Biochemist: The target is a DUF2993 domain-containing protein: MTLSDVEIMAAATRAFEANKANIPAEARGKVKNLTLAFRPDTVVITGTLSMGFIPMPFEAHCEPSVRPDGETLALRIAKVKAAFFTGDGSSILSALMNQLQAVPEVAAENDTLLVRLPQLLARRGVAVEGRLSDVRVEPGALHVAIN

The starting antibody Fv, numbered sequentially along each chain, is: VH: EVQLQQSGPELVQPGASVKISCKTSGYIPTKSAIHWVKQSHGKSLEWIGGILTDTGVTSYKQSFKDKATLTVDKSSSTAYMELNSLTSEDSAVYYCATGYYEYWGQGTLVTVSA VL: DILLTQSPAILSVSPGERVSFSCRASQSVKKHLHWFQQRINGSPRLLIEYVSDLMSGIPSRFSGSGSGTDFTLTINSVESEDIADYYCQQSYIGPATFGSGTKLEIK

Backbone model:
Amino acid sequence: MTLSDVEIMAAATRAFEANKANIPAEARGKVKNLTLAFRPDTVVITGTLSMGFIPMPFEAHCEPSVRPDGETLALRIAKVKAAFFTGDGSSILSALMNQLQAVPEVAAENDTLLVRLPQLLARRGVAVEGRLSDVRVEPGALHVAIN
Amino acid sequence: EVQLQQSGPELVQPGASVKISCKTSGYIPTKSAIHWVKQSHGKSLEWIGGILTDTGVTSYKQSFKDKATLTVDKSSSTAYMELNSLTSEDSAVYYCATGYYEYWGQGTLVTVSA
Amino acid sequence: DILLTQSPAILSVSPGERVSFSCRASQSVKKHLHWFQQRINGSPRLLIEYVSDLMSGIPSRFSGSGSGTDFTLTINSVESEDIADYYCQQSYIGPATFGSGTKLEIK
């Protein structure tokens, strides 16, 4: 199975819109303009963190893997970069994790996003038959092995 | 391919101002920043300040707050740095760079004559 | 502001030798330390970000190590194209600062 960054973004956007009323008020709107880019062995999440009225551009570089349950895509956030301000990025990580967990198919475990990929794709009418066994990332594409 | 093209060298008199341009071409993420960096002859690099290209929000090193003014023209993808009240201490090569320092302009030599 | 002290100021080595560049911070910058190369008449080029992450297109003979206050850039077999000035930069505590630089010469 091969998924483009456009396809993943479309599924994530649909899931977010369906669930935005469930986002706690303190988490709403802190992270904006989220996009995904696929690079060799890396999923890059880009966006802007609102620190009051000051926008802070960031990139989160994630290492993808498949969990043994055969249905979870794990995205371990290995690095967070801020384009404009200095700092260690911990505020960005916390805000990103809090906002994405509003999506029922997404959970957080320490620095890792756990994505129930078959359920997320089902929102777009894509049925996944079988178990996720492996993942590989190339520019513009996510390749997921199904057994 | 991303490219940063800076305006040409400037020879100016003390007390004058100069405005350096930095035009970005190629793929540019919607959220982007431009840094400005000074390099005096034979010396290291010194961060002047930066600007968010989407919003125009700026940040300056304290020593440059009264020396440099950063602006951006979003329609032309061009960032500008104006240096005012020039002295011989301002003679340097000035660089622009992208927000994560992945791409740099070619540099603009500013020479303040006696 | 964080002072980054690079030593030595000049390294002179033969082709094929291993060389190491030292960068010391006046206080901890954790792993927010980056390395740049600047050839004569050239613009700076980012070699390594976050201590050890090699940028795309940079030869594997370059590597970086360290944390906190002491950092090292290493070229394991120097080539003539490596003649340049090398700068470290920290991005942990504002304003971002650059080191004093080390000039690499090939004899």

Structural biologist: All the structures and binding effects here come from computation, not measurement.

Biochemist: What does heavy Lys31→Asn/light Tyr92→Arg do?

Structural biologist: This mutant is predicted to bind better and becomes the parent, the design that subsequent mutations build on. Heavy position 31 gives up its contact with target Asn33. Light Arg92 keeps the backbone hydrogen bond to target Gly87 but loses tyrosine's packing against Asp88. Meanwhile, heavy Ala33 and Val57 pick up target Ala83 and Phe84, respectively. That nonpolar packing may help, but neither mutation can be credited alone.

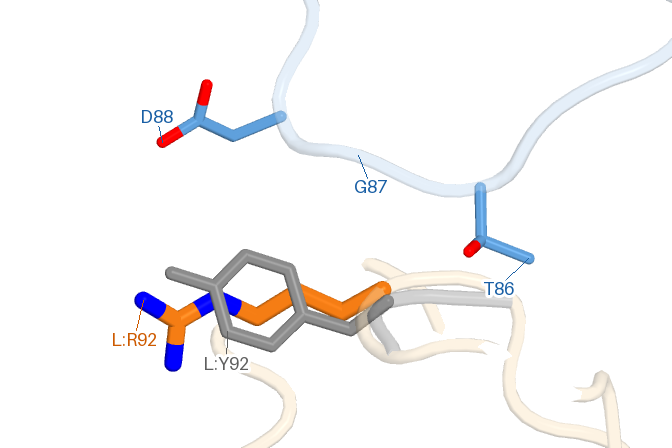
Light Tyr92→Arg is shown with the old side chain gray, the new one orange, and target Thr86, Gly87 and Asp88 blue. These views use one predicted model apiece and draw its polar contacts as dashes; the text goes by what most predictions agree on, which may be fewer bonds.

Biochemist: And heavy Gly99→Thr/Tyr100→Phe, in CDR-H3?

Structural biologist: Predicted binding is much stronger, and both mutations carry forward. Where glycine only grazes target Ala82 and Ala83, threonine rests against Ala83. Heavy Phe100 loses tyrosine's hydrogen bonds to the target backbone but still lies against target Phe58, Glu59, Lys81 and Ala82. Elsewhere, heavy Asn31 gains a hydrogen bond to the backbone of target Asn33, while the packing gained in the previous mutant disappears.

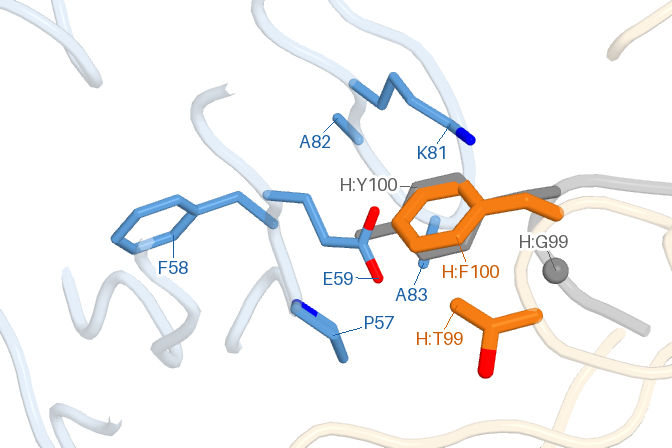
Heavy Gly99→Thr/Tyr100→Phe appears with target Phe58, Glu59, Lys81, Ala82 and Ala83.

Biochemist: What about the reversal, heavy Phe100→Tyr, alone?

Structural biologist: Predicted binding is about the same, so the parent keeps phenylalanine. The hydroxyl restores hydrogen bonds to the backbone of target Phe58 and Glu59, perhaps only repaying the cost of leaving water. Since either ring serves, heavy Thr99 probably accounts for the preceding gain.

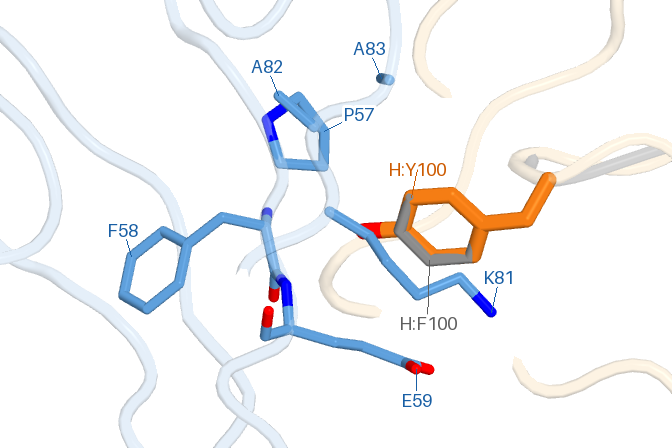
Heavy Phe100→Tyr is shown beside target Phe58, Glu59, Lys81 and Ala82.

Biochemist: How does heavy His35→Met/light Glu49→Arg fare?

Structural biologist: It is expected to be a far weaker binder, and no reliable bound structure emerges. In the parent, heavy His35 hydrogen-bonds to the backbone of target Ala83 and touches Phe84, while light Glu49, a framework residue, forms salt bridges with target Lys79 and Lys81. Arginine would face those lysines with a like charge, a plausible cause, though methionine may contribute.

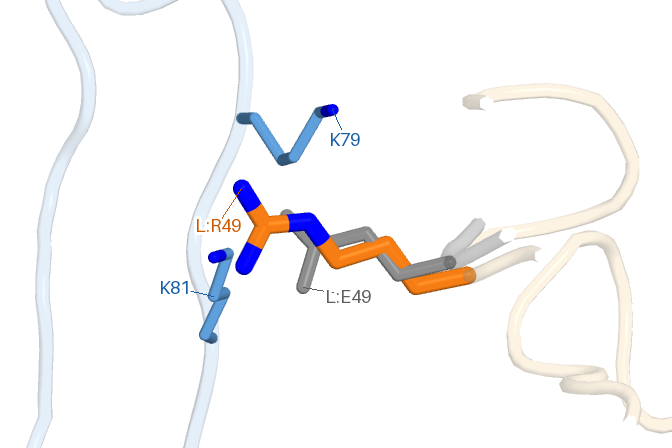
Light Glu49→Arg is drawn with target Lys79 and Lys81.

Biochemist: What happens with light Asp53→Ser/Arg92→Asn?

Structural biologist: The pair is predicted to diminish binding sharply. Light Asp53 in CDR-L2 forms a salt bridge with target Lys79, which the neutral serine hardly reaches. Light Asn92 retains the backbone hydrogen bond to target Gly87 but loses arginine's packing there. I suspect the missing charge pair, although the two effects aren't separated.

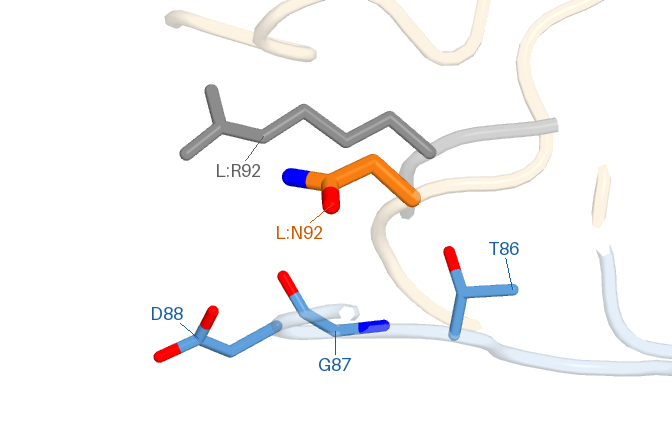
Light Arg92→Asn appears beside target Thr86, Gly87 and Asp88.

Biochemist: And heavy Leu52→Ile/light Ser91→Arg?

Structural biologist: It is predicted to bind about as well as the parent, which stays. Isoleucine covers the same hydrophobic patch as leucine: target Pro55, Pro57 and Phe84. Light position 91 bonds to target Thr86 backbone to backbone, which may explain why a very different side chain fits.

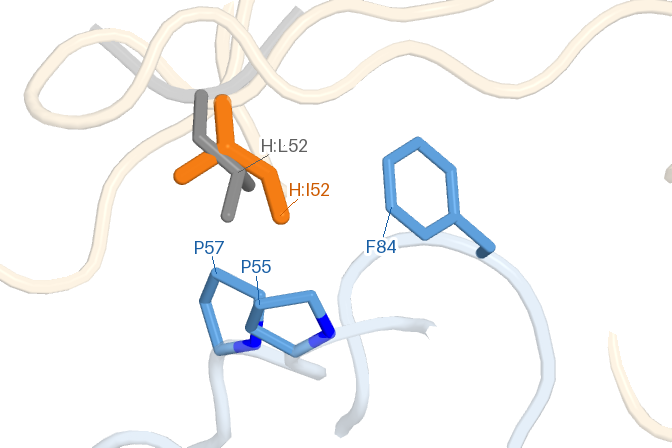
Heavy Leu52→Ile is shown with target Pro55, Pro57 and Phe84.

Biochemist: What about heavy Thr30→Pro/light Arg92→Tyr?

Structural biologist: Predicted binding is essentially unchanged, and neither mutation is kept. Heavy position 30 moves its contact from target Asn33 to Thr35, while heavy Asn31 engages target Asn33 more closely. Light Tyr92 preserves the backbone bond to target Gly87 and adds packing against Asp88, so a positive charge at light 92 appears dispensable.

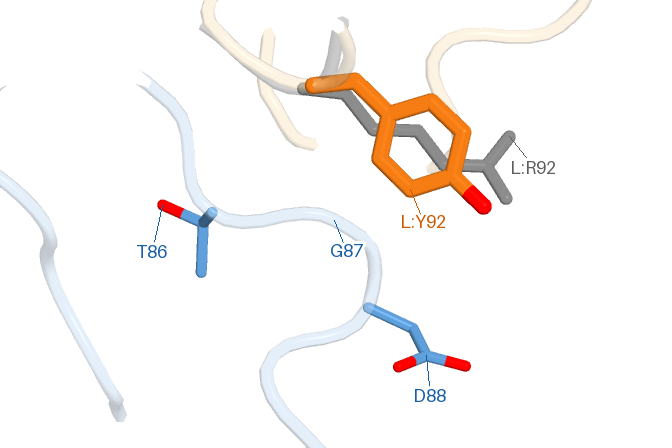
Light Arg92→Tyr is drawn alongside target Thr86, Gly87 and Asp88.

Biochemist: What does heavy His35→Ile/Thr58→Met do?

Structural biologist: This mutant is predicted to bind worse. Isoleucine still touches target Phe84, but its side chain cannot make histidine's hydrogen bond to Ala83. At heavy 58, threonine brushes target Ile54, whereas methionine finds no lasting contact. Either change could be responsible.

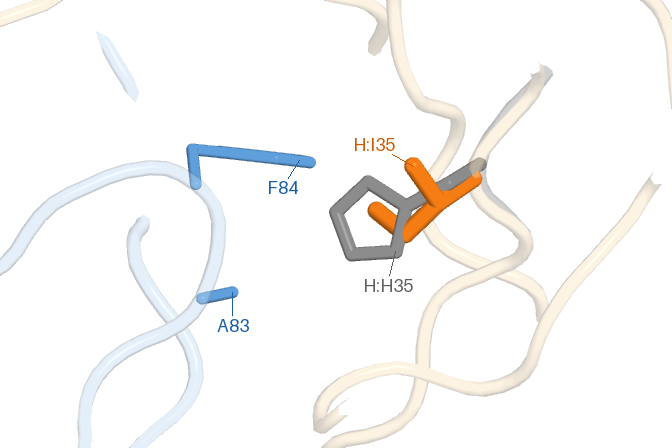
Heavy His35→Ile appears with target Ala83 and Phe84.

Biochemist: And heavy Ser32→Tyr/Phe100→Ile?

Structural biologist: Predicted binding is much weaker, with no trustworthy placement on the target. The parent's heavy Ser32 just skims target Pro57, so tyrosine might crowd that spot. Isoleucine also replaces the flat ring lying against target Phe58, Glu59, Lys81 and Ala82 with a branched chain. Both explanations are inferences from the parent's structure.

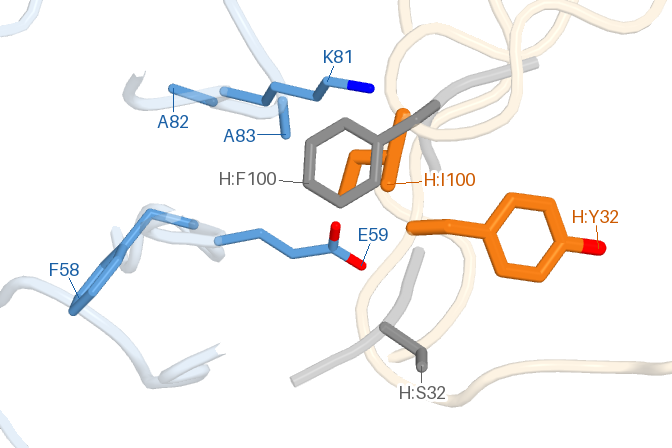
Heavy Ser32→Tyr/Phe100→Ile is shown with target Phe58, Glu59, Lys81 and Ala82.

Biochemist: How about heavy Thr58→Leu/light Gly94→Ile?

Structural biologist: It is expected to be a weaker binder. Light Ile94 settles against target Phe85, which glycine scarcely meets, but heavy Leu58 loses threonine's faint contact with target Ile54. Heavy Asn31 also loses its bond to the backbone of target Thr48, and light Tyr50 leaves target Lys79. Added bulk may gain one contact while unsettling others.

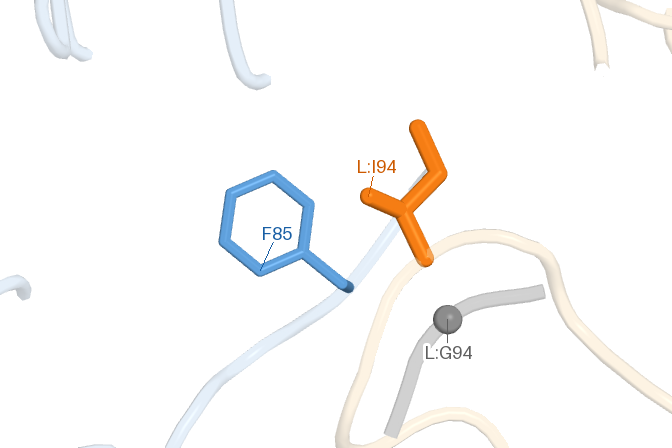
Light Gly94→Ile is drawn next to target Phe85.

Biochemist: What comes of heavy Asn31→Asp/light Ser91→Gly?

Structural biologist: The mutant is predicted to bind far worse. In the parent, heavy Asn31 in CDR-H1 hydrogen-bonds to the backbone of target Asn33 and Thr48 and the side chains of Thr46 and Thr48. Aspartate still bonds to target Asn33 and Thr48, but loses the backbone bonds and Thr46. Light Gly91 keeps its backbone bond to target Thr86. Trading an amide for a charged group that cannot donate hydrogen bonds may be costly, though glycine's flexibility could matter too.

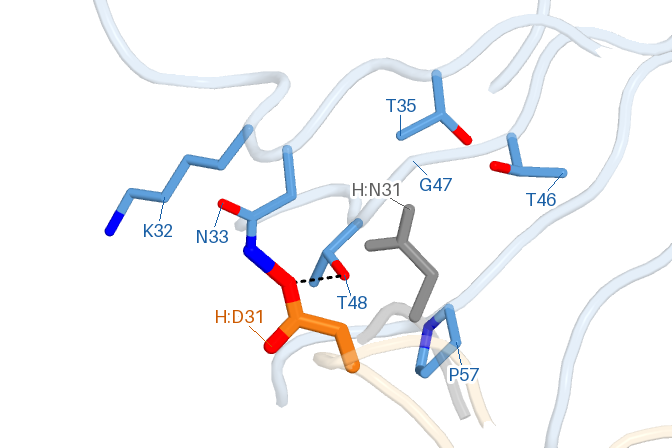
Heavy Asn31→Asp appears among target Asn33, Thr46, Gly47 and Thr48.

Biochemist: And heavy Phe100→Leu by itself?

Structural biologist: That is predicted to diminish binding greatly, leaving no dependable model of the complex. Leucine is hydrophobic too, so that property seems insufficient. With phenylalanine and tyrosine both accepted, the surface formed by target Phe58, Glu59, Lys81 and Ala82 appears to want a broad aromatic ring.

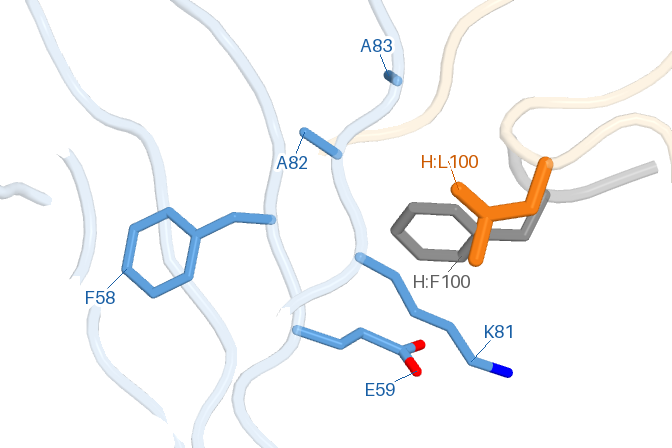
Heavy Phe100→Leu is shown near target Phe58, Glu59, Lys81 and Ala82.

Biochemist: What about heavy His35→Gly/Phe100→Tyr?

Structural biologist: Predicted binding holds roughly level, and the parent stays. Glycine loses the bond to target Ala83 and most contact with Phe84. However, heavy Tyr100 bonds to the backbone of target Phe58 and Glu59 and reaches Ala83 and Phe85. Heavy Thr99 gains a backbone bond to target Phe84, and heavy Tyr101 meets target Phe84 and Phe85, although some light-chain contacts with target Thr86 go. CDR-H3 may be compensating, so histidine is not indispensable.

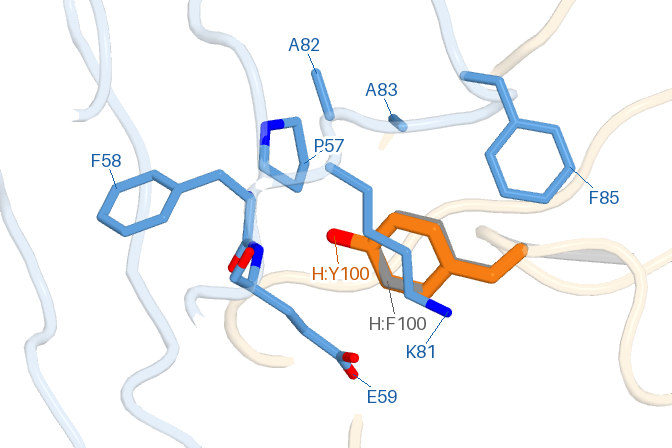
Heavy Phe100→Tyr is drawn with target Phe58, Glu59, Ala83 and Phe85.

Biochemist: How does heavy Leu52→Ala/light Tyr50→Trp compare?

Structural biologist: Predicted binding is weaker. Alanine keeps target Pro57 but no longer reaches Pro55 or Phe84, and heavy Trp47 also loses target Phe84. Light Trp50 lies against target Lys79 and Lys81, as tyrosine does. The uncovered hydrophobic patch seems the likelier cause, though tryptophan isn't cleared.

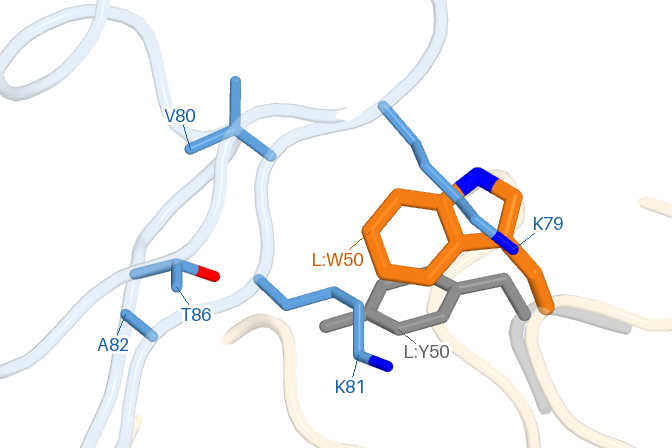
Light Tyr50→Trp appears beside target Lys79 and Lys81.

Biochemist: And heavy Val57→Tyr?

Structural biologist: It is predicted to boost binding, and this mutant becomes the parent. Valine at this CDR-H2 position contacts target Ile54, while tyrosine spans both Ile54 and Pro55. The larger side chain probably buries more of that nonpolar stretch of strand.

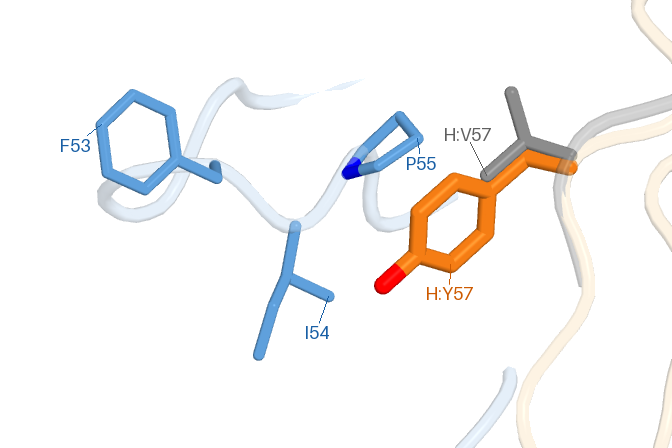
Heavy Val57→Tyr is shown with target Phe53, Ile54 and Pro55.

Biochemist: What does heavy Tyr57→Phe do?

Structural biologist: It is expected to be a comparable binder, so tyrosine stays. Phenylalanine covers the same target residues, Ile54 and Pro55, suggesting that the ring matters and the hydroxyl adds little.

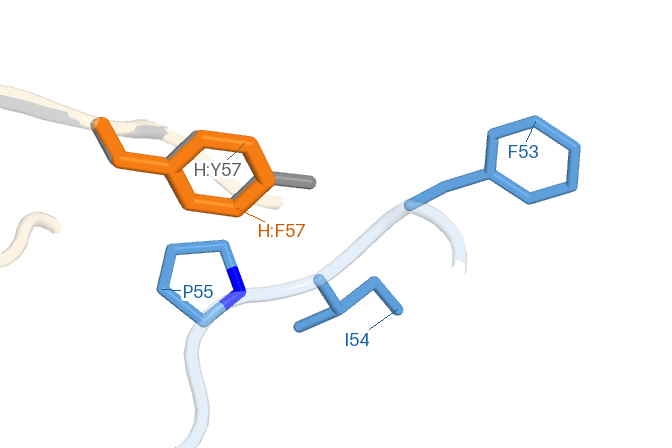
Heavy Tyr57→Phe is drawn beside target Phe53, Ile54 and Pro55.

Biochemist: And light Asp53→Pro?

Structural biologist: It is predicted to bind much worse. The salt bridge to target Lys79 disappears, and proline has no stable contact to replace it. The interface also shifts: heavy His35 and Thr99 lose their interactions with target Ala83, while light Arg92 and Gly94 gain backbone bonds to target Gly89 and Gly87, respectively. Alongside the serine mutant, this suggests that the negative charge matters, though proline may also distort the loop.

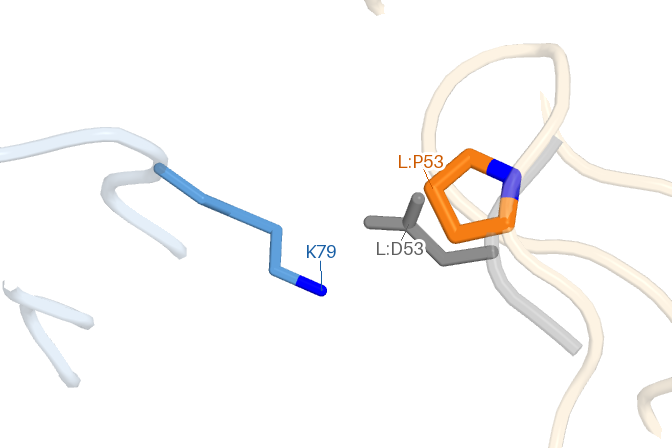
Light Asp53→Pro appears with target Lys79.

Biochemist: Which design comes out best overall?

Structural biologist: The one carrying heavy Lys31→Asn/Val57→Tyr/Gly99→Thr/Tyr100→Phe and light Tyr92→Arg. It is predicted to bind far better than the starting Fv, with a confidently modelled interface. Its sequence is: VH: EVQLQQSGPELVQPGASVKISCKTSGYIPTNSAIHWVKQSHGKSLEWIGGILTDTGYTSYKQSFKDKATLTVDKSSSTAYMELNSLTSEDSAVYYCATTFYEYWGQGTLVTVSA VL: DILLTQSPAILSVSPGERVSFSCRASQSVKKHLHWFQQRINGSPRLLIEYVSDLMSGIPSRFSGSGSGTDFTLTINSVESEDIADYYCQQSRIGPATFGSGTKLEIK

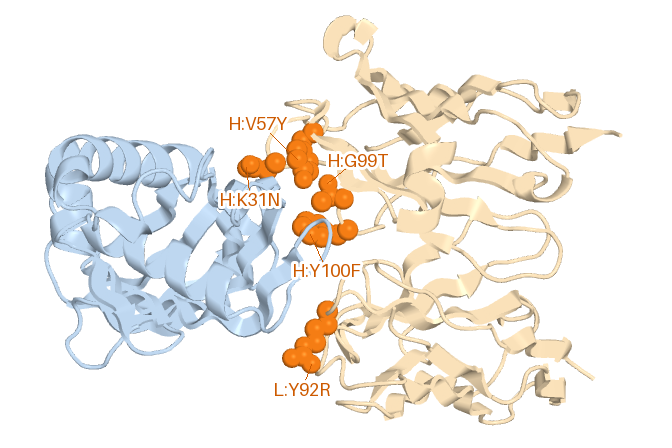
The whole final complex shows the target in pale blue, the binder in pale orange, and side chains that differ from the start as orange spheres.

Biochemist: So what does this target want from a binder?

Structural biologist: The predictions favor aromatic rings at heavy 100, against target Phe58, Glu59, Lys81 and Ala82, and at heavy 57, over target Ile54 and Pro55. Phenylalanine or tyrosine serves at either. They also favor threonine over glycine at heavy 99, beside target Ala83, and acidic residues at light 49 and 53, facing the target's Lys79 and Lys81.

With less certainty, because the mutations come in pairs, they favor asparagine at heavy 31 for hydrogen bonding and leucine or isoleucine at heavy 52 to cover target Pro55, Pro57 and Phe84. Histidine suits heavy 35, although glycine is tolerated alongside heavy Tyr100. Light 91 and 92 hold target Thr86 and Gly87 through the backbone and accept some variety.

The predictions argue against an aliphatic residue at heavy 100 and against removing or reversing those light-chain charges. More tentatively, they discourage aspartate at heavy 31, alanine at heavy 52 and larger hydrophobic side chains at heavy 58.